# Fitting a minibinder to a nuclear transport factor 2 family protein

A site that mixes oily side chains with charged ones poses a chemical problem. Burying hydrophobic surface is favorable, but stripping water from a polar group is costly unless that group finds a new partner. Here a 64-residue minibinder with three helices faces such a site on a bacterial nuclear transport factor 2 family protein. Every structure and every change in binding described here comes from computation, not measurement.

Target sequence: MDPLARLTALADIANLVARRCRSLDAQDWDGYAACHTSDVVSWAIGSEQGVEEPTRGIEAVVAFLREQLAGATTVHHVHSPEISLTTDATARGTWAMEDRLWWTADGQERWLHGFGHYEETYEKHDGHWLIASRRLVRTRVDRG

Starting binder: SEEERRLAREAAETVRRAFAAAEREIRENGLEGEERRAAFERHARRLHEGLPAVKRQYVITLLL

Backbone model:
Amino acid sequence: MDPLARLTALADIANLVARRCRSLDAQDWDGYAACHTSDVVSWAIGSEQGVEEPTRGIEAVVAFLREQLAGATTVHHVHSPEISLTTDATARGTWAMEDRLWWTADGQERWLHGFGHYEETYEKHDGHWLIASRRLVRTRVDRG
Amino acid sequence: SEEERRLAREAAETVRRAFAAAEREIRENGLEGEERRAAFERHARRLHEGLPAVKRQYVITLLL
């Protein structure tokens, strides 16, 4: 692959992941959905050992996220990427991440502060990179 | 703690069942477009409305 094309792909993927975090925290569900392939695979919730029953489809992912995050405030920051191209149109990335969430349950403010890694794959569709799969590997979660 | 692991397992199973139920409804009725999206939304809302507050924090950590 041409070196400039490679560097451009890495930059585009980094912008994609940043935009996804921003869209999620803004609860901009159209912007969030646009970061992913329509058939995105998201690993089973809570499995630190891997995928047991993956969620398939951006519509399903958005429906459950929107419902659970209604009324919540979230902050997602990602950093320290390790991105590699596998073909001209496919790539992998691992990102360190942390998030902070606040919500109200039964009249009381609740919170969590999570740490882990996103393990992702990306596909280029019509000149645009999209997230094709994502696994969140949690290493620590503090709660209150 | 053992209770935390139990709650996490129960939350994961609850979400897994809701996804599967939505997919089954969509498949069995041939839902497409807006009807498909609405089915996911109904099942997500049903999950949330039936979710005890103590389990919500485990579901939230699984979705993000």

At the outset, the binder's first two helices surround target Phe64, with charged side chains reaching toward nearby target glutamates. The third helix runs past target Gln68 and Trp103, and the binder's terminal Leu64 nestles among target Leu24, Leu65, Leu69, His76 and Leu101. Each mutant is made from, and compared with, the best design so far, called the reference.

## A44E, L63I and L64Y

Computationally, the binder carrying A44E, L63I and L64Y binds far less well than the reference, which remains the starting design. Binder Ala44, in helix 2, originally sits against target Ala63 and Phe64, while binder Leu63 and Leu64 make extensive hydrophobic contacts at the chain's end. The mutant cannot be placed reliably, so its contacts are unknown. A buried charge or a poorly fitting terminus could be responsible, but no swap can be singled out.

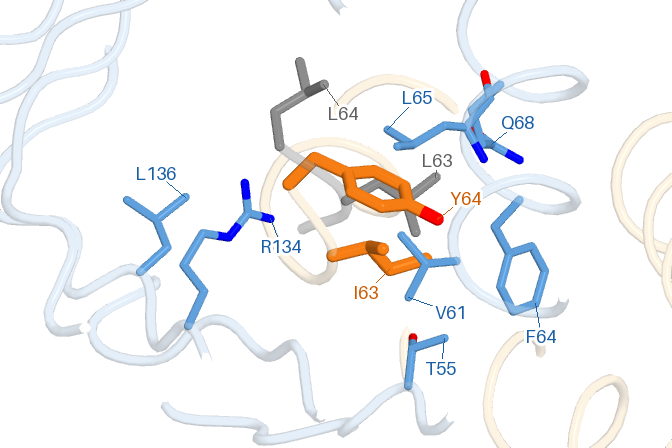
L64Y and L63I near target Phe64, Leu65, Gln68 and Arg134, with old side chains gray, new ones orange and target residues blue. These views use one predicted model apiece and draw its polar contacts as dashes; the text goes by what most predictions agree on, which may be fewer bonds.

## L62I

The swap under evaluation is L62I, and the resulting binder is predicted to hold about as tightly as the reference. This helix 3 side chain shifts from target Ile45 to neighboring Ala44. Trading one small hydrophobic contact for another seems to matter little, and Leu62 stays.

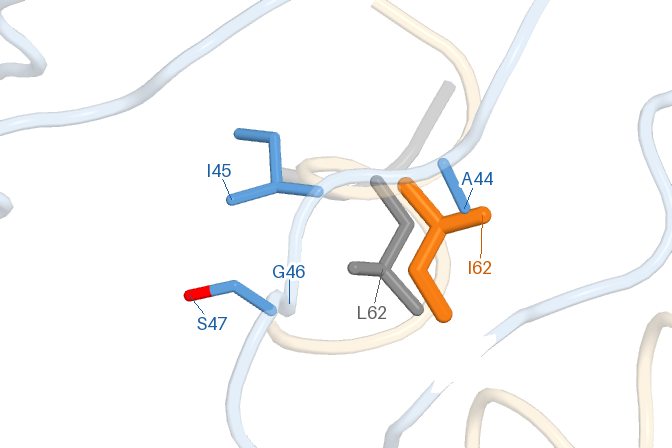
L62I beside target Ala44 and Ile45.

## Y58K, I60M and L62K

For the mutant with Y58K, I60M and L62K, predicted binding is much weaker than that of the reference. In helix 3, Tyr58 originally lies against target Arg143, Ile60 against target Gln68, Leu101 and Trp103, and Leu62 against target Ile45. No dependable arrangement emerges for the mutant. Lysine could be unwelcome beside either an arginine or an oily side chain, but that is conjecture. All three swaps are dropped.

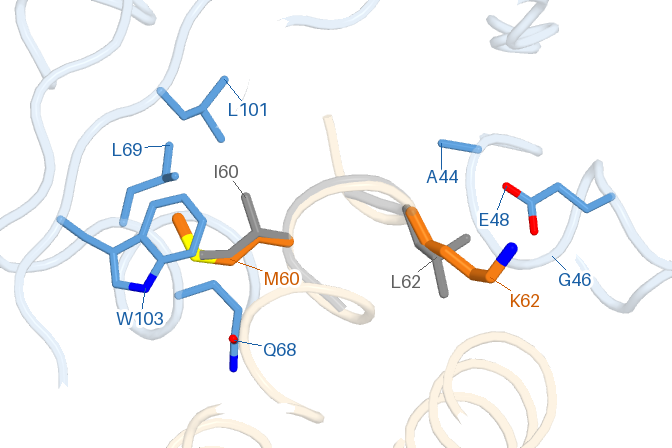
I60M and L62K with target Ala44, Gln68, Leu101 and Trp103.

## A18Y, F19L and T61Y

The short version for A18Y, F19L and T61Y: much worse predicted binding. In helix 1, Tyr18 keeps alanine's contact with target Phe64 and adds a hydrogen bond to the backbone of target Ala60. Binder Leu19 retains target Thr55 but loses Ile45 and Phe64. In helix 3, position 61 moves from target Leu112 to Arg138 and Val141, Ile60 loses target Leu101, and Gln57 loses its backbone hydrogen bond to target Arg143. These scattered losses may outweigh the gains, and the reference stands.

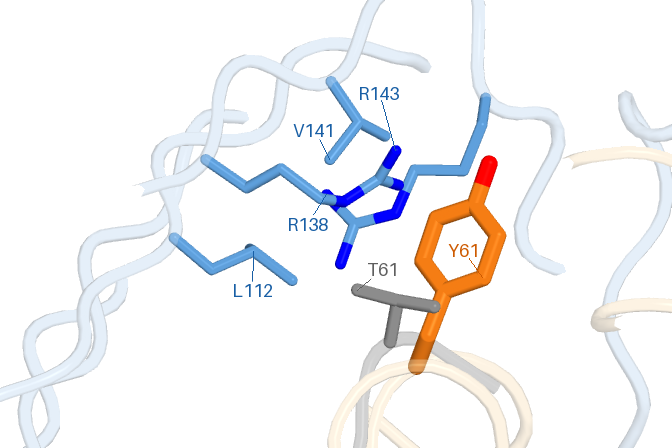
T61Y among target Leu112, Arg138, Val141 and Arg143.

## A12Q, L47M and I60L

Computationally, the binder carrying A12Q, L47M and I60L binds more favorably than the reference. Position 12, in helix 1, only grazes the target before and after. In helix 2, flexible Met47 keeps leucine's contact with target Phe64 and also reaches Gln68. Binder Leu60 has the same partners as isoleucine, but its neighbor Thr61 gains contact with target Val141 and a backbone hydrogen bond to target Arg138. Helix 3 may be better seated, though the credit cannot be divided. This mutant becomes the reference.

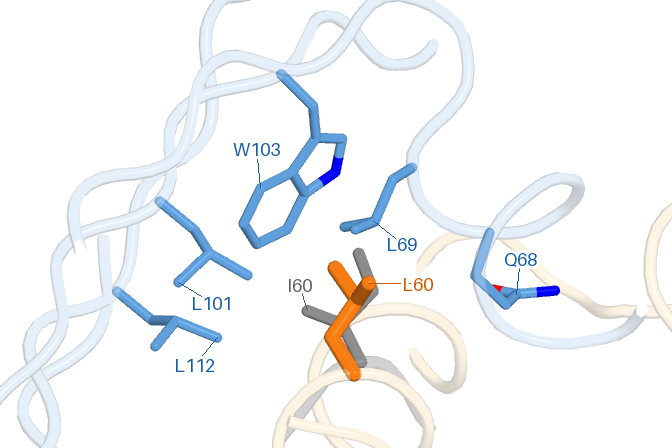
I60L with target Gln68, Leu101 and Trp103.

## L60V

With L60V under evaluation, the result is a looser predicted binder than the reference. Valine still touches target Leu101 but no longer reaches Gln68 or Trp103. Nearby, binder Arg56 loses its hold on those same two residues, and binder Gln57 loses a hydrogen bond to target Arg143. A side chain this short apparently unsettles its neighbors as well. Leu60 stays.

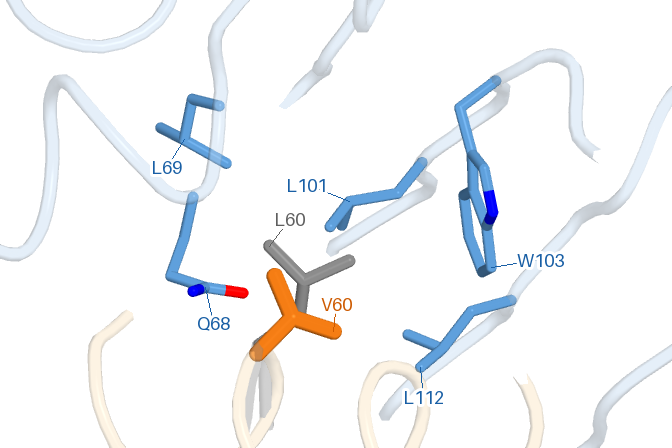
L60V facing target Gln68, Leu101 and Trp103.

## R45K

The R45K mutant's computed binding is on par with that of the reference. Arg45, in helix 2, lies along target Glu67 and forms a salt bridge with it. Lysine keeps the contact without the bridge, suggesting that this ion pair adds little, as often happens when water competes for both charges. Arg45 is retained.

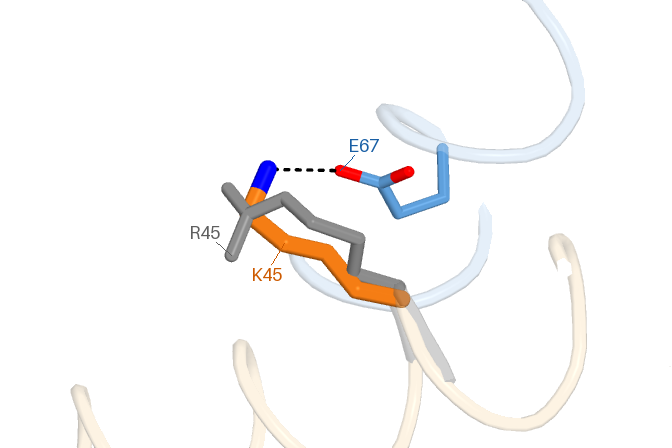
R45K beside target Glu67.

## E41Q

In short, the prediction for E41Q is likely no change in binding. Glu41, in helix 2, only brushes target Ala63 and Arg66 in the reference, while neutral glutamine settles against Ala63. The negative charge seems dispensable, but removing it brings no clear benefit, so the swap is left behind.

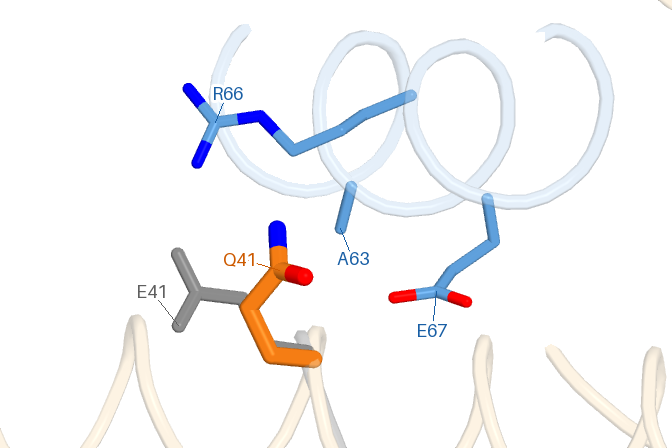
E41Q near target Ala63, Arg66 and Glu67.

## F19I

Computationally, the binder carrying F19I binds comparably to the reference. Binder Phe19 spans target Thr55, Ala60 and Phe64, and isoleucine keeps all but Ala60. Contacts gained elsewhere, including a salt bridge from binder Glu41 to target Arg66, may compensate. An aromatic ring appears optional here, although Phe19 stays.

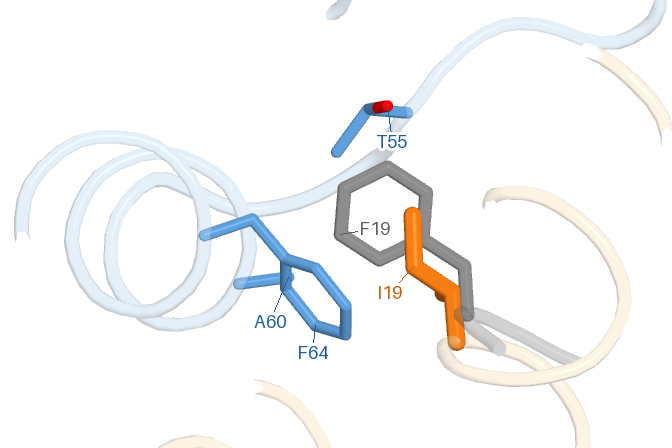
F19I against target Thr55, Ala60 and Phe64.

## A8Y, F40E and L62W

Evaluated together, A8Y, F40E and L62W give a far looser binder than the reference, by prediction. Position 8, in helix 1, goes from no lasting contact to meeting target Gln49 and Arg143, and binder Trp62 turns a glancing contact into packing with target Ala44 and Val51. In helix 2, however, Glu40 puts a negative charge beside target Glu59, where phenylalanine lay, and binder Arg36 loses its salt bridge to that residue. Repulsion is a plausible cause, despite a new hydrogen bond to the backbone of target Ala60, but binder Thr61 also loses contacts. None of the swaps is kept.

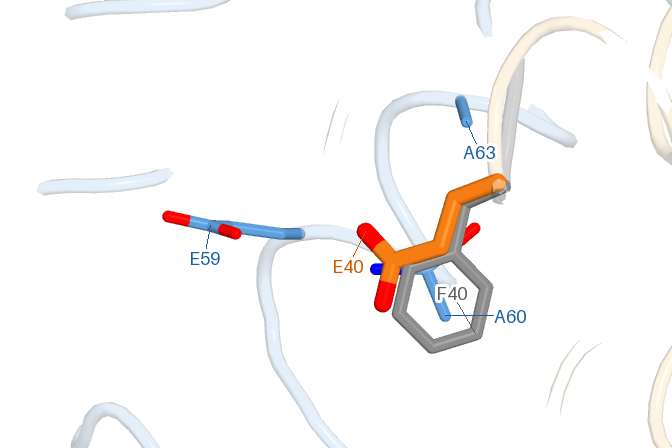
F40E near target Glu59, Ala60 and Ala63.

## H43I

For the H43I mutant, modelled binding is weaker than that of the reference. His43, in helix 2, makes only slight contact with target Phe64, and isoleucine has no persistent target partner. The contacts do not explain the loss. His43 stays.

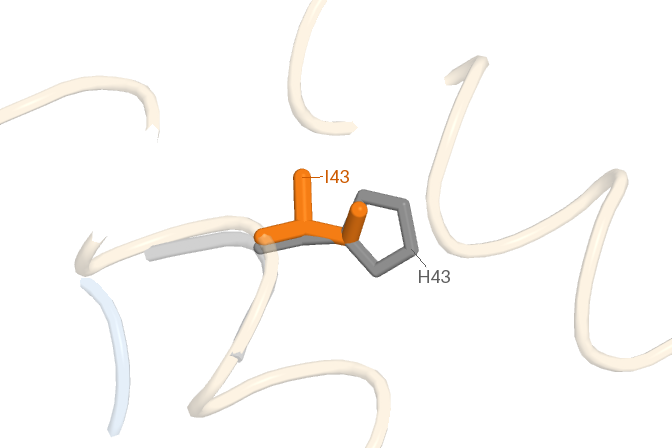
H43I, with no target residue close enough to be drawn.

## H48P, Y58F and L60Y

The short version for H48P, Y58F and L60Y: binding is expected to be much worse. In the reference, binder His48 touches target Glu67 and hydrogen-bonds to Gln68, while binder Tyr58 and Leu60 meet target Arg143 and the Trp103 patch, respectively. The mutant yields no trustworthy bound structure. Proline cannot reproduce histidine's hydrogen bond and may distort helix 2, but its effect is not isolated. The reference is unchanged.

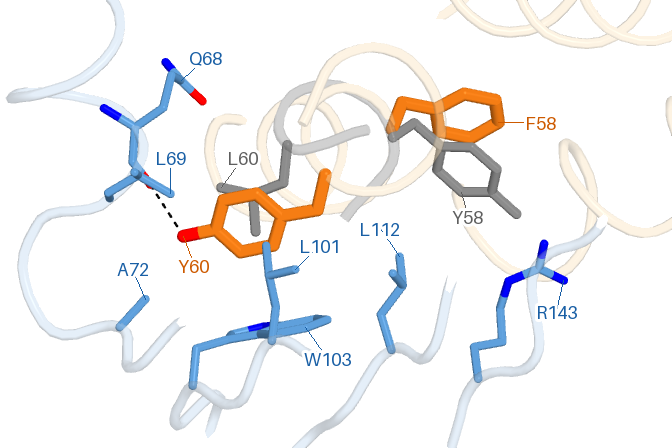
L60Y and Y58F with target Gln68, Leu101, Trp103 and Arg143.

## R36A

Computationally, the binder carrying R36A binds far less favorably than the reference. Arg36, in helix 2, forms a salt bridge with target Glu59, which alanine can scarcely reach. Binder Thr61 also loses target Leu112, and a bridge gained between binder Glu41 and target Arg66 does not make up the difference. Because this swap comes alone, it suggests that giving Glu59 a polar partner matters. Arg36 is retained.

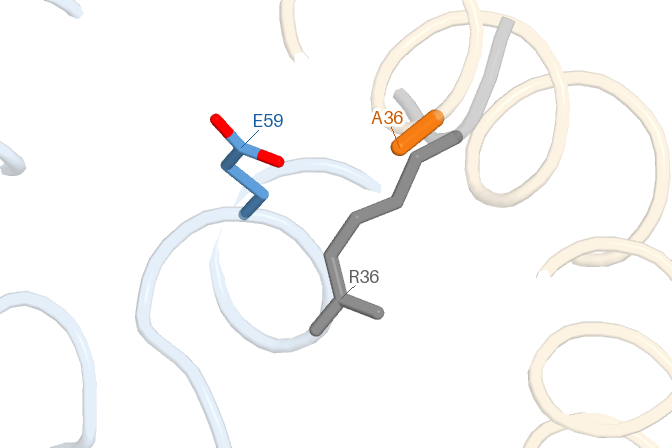
R36A opposite target Glu59.

## F19R

The swap evaluated here is F19R, and the modelled binder is about as tight as the reference. Binder Arg19 gives up target Ala60 but still lies against Thr55 and Phe64, adding hydrogen bonds to target Thr55 and the backbone of Glu53. Its hydrocarbon stem and polar tip together seem to stand in for the ring. Phe19 remains.

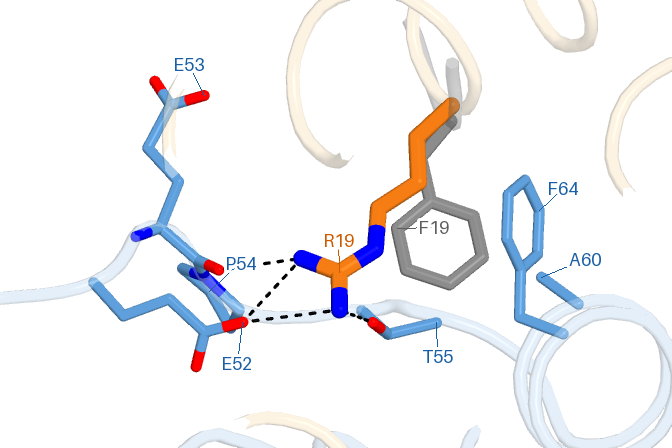
F19R near target Glu53, Thr55 and Phe64.

## R36H, F40W and T61Y

The mutant with R36H, F40W and T61Y has predicted binding on par with the reference. Binder His36 replaces the salt bridge to target Glu59 with a hydrogen bond. Binder Trp40 keeps target Ala60 and trades Glu59 for Phe64. Binder Tyr61 retains target Leu112 and Val141 and rests against Arg138, but loses the backbone hydrogen bond to it. An even result can conceal opposing effects, so it does not show that each swap is harmless. The reference stands.

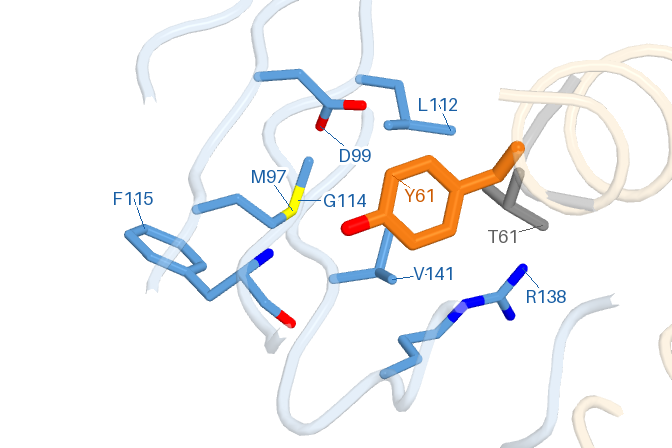
T61Y among target Leu112, Arg138 and Val141.

## F40W

The short version for F40W alone: better predicted binding. Where binder Phe40 touches target Glu59 and Ala60, tryptophan covers Ala60 and Phe64. Its larger ring system plausibly benefits from an aromatic neighbor in place of a charged one. This mutant becomes the reference. The result also implies that R36H and T61Y, taken together, cancel this benefit in the preceding mutant.

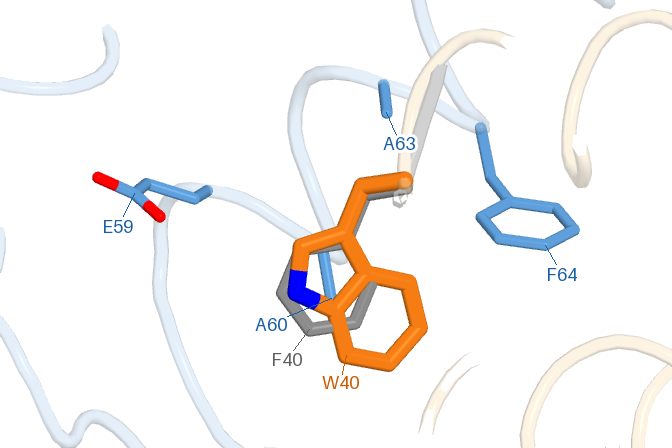
F40W with target Glu59, Ala60, Ala63 and Phe64.

## R16K

Computationally, the binder carrying R16K binds much like the reference. Although Arg16, in helix 1, forms a salt bridge with target Glu53 in the starting design, it only skims that residue in the reference. Lysine does likewise with the same charge, which probably explains the indifference. Arg16 stays.

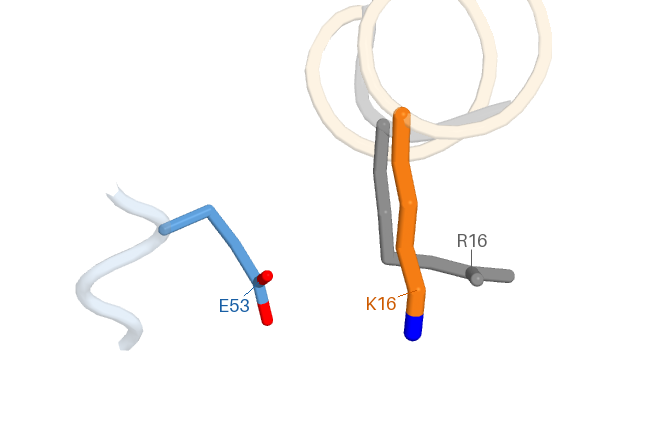
R16K near target Glu53.

## R36H, R37Y and T61W

With R36H, R37Y and T61W under evaluation, the predicted result is a much looser binder than the reference. Binder His36 and Tyr37 both hydrogen-bond to target Glu59, which Arg37 hardly reached, but the salt bridge from position 36 is gone. Binder Trp61 meets target Arg138, Val141 and Arg143 while losing Leu112 and the backbone hydrogen bond to Arg138. Either region could account for the decline, and all three swaps are dropped.

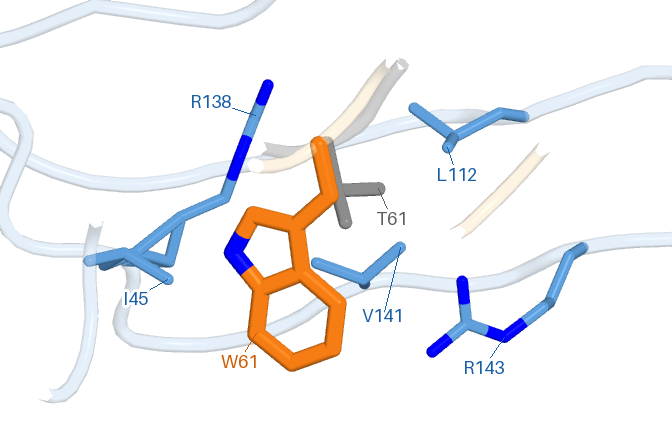
T61W among target Leu112, Arg138, Val141 and Arg143.

## L60Y

For the L60Y mutant, computed binding is level with that of the reference. Binder Tyr60 keeps leucine's contacts with target Gln68, Leu101 and Trp103, adding Leu69 and a hydrogen bond to the Gln68 backbone. The patch appears to have room for a ring without rewarding it, so Leu60 stays. This tolerance also suggests that H48P or Y58F lies behind the earlier loss when they accompany L60Y.

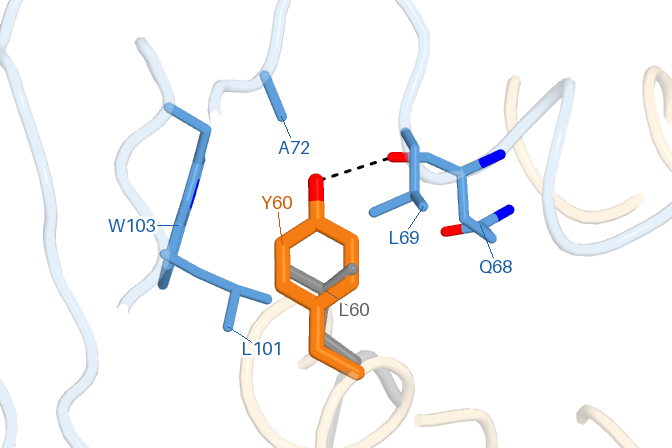
L60Y against target Gln68, Leu69, Leu101 and Trp103.

## What this target wants from a binder

The best design carries A12Q, F40W, L47M and I60L. It is predicted to bind far better than the starting design, and its interface is modelled with confidence.

Final binder: SEEERRLAREAQETVRRAFAAAEREIRENGLEGEERRAAWERHARRMHEGLPAVKRQYVLTLLL

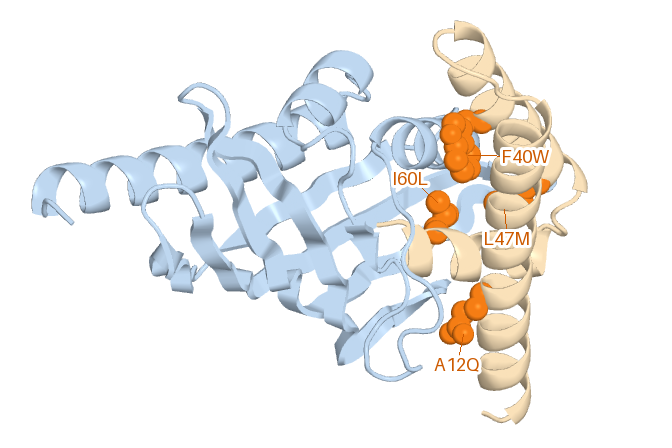
The whole final complex, with the target pale blue, the binder pale orange and side chains that differ from the start as orange spheres.

The predictions favor hydrophobic cover around target Phe64, supplied by binder Ala18, Phe19, Trp40, Ala44 and Met47. Tryptophan at position 40 is the one improvement shown in isolation, whereas position 19 also accepts isoleucine or arginine. At binder position 60, they favor a side chain long enough to span target Gln68, Leu101 and Trp103: leucine or tyrosine serves, while valine falls short.

Among the charged positions tested, they most clearly favor binder Arg36 paired with target Glu59. Conservative swaps at binder positions 16, 41 and 45 matter little, and His43 is preferred to isoleucine for reasons the contacts leave open. The best design also retains His48, hydrogen-bonded to target Gln68, along with Thr61, Leu63 and Leu64. Backbone hydrogen bonds tie Thr61 to target Arg138 and Leu64 to target Tyr118 and Arg134.

The evidence on those four retained residues comes only from combined swaps, so the cautions are tentative. The predictions lean against proline at binder position 48, large rings at 61, reshaping the terminal leucines, glutamate at 40 or 44, and lysines at 58 and 62. Above all, they favor extending hydrophobic contact while keeping the key polar partnerships intact.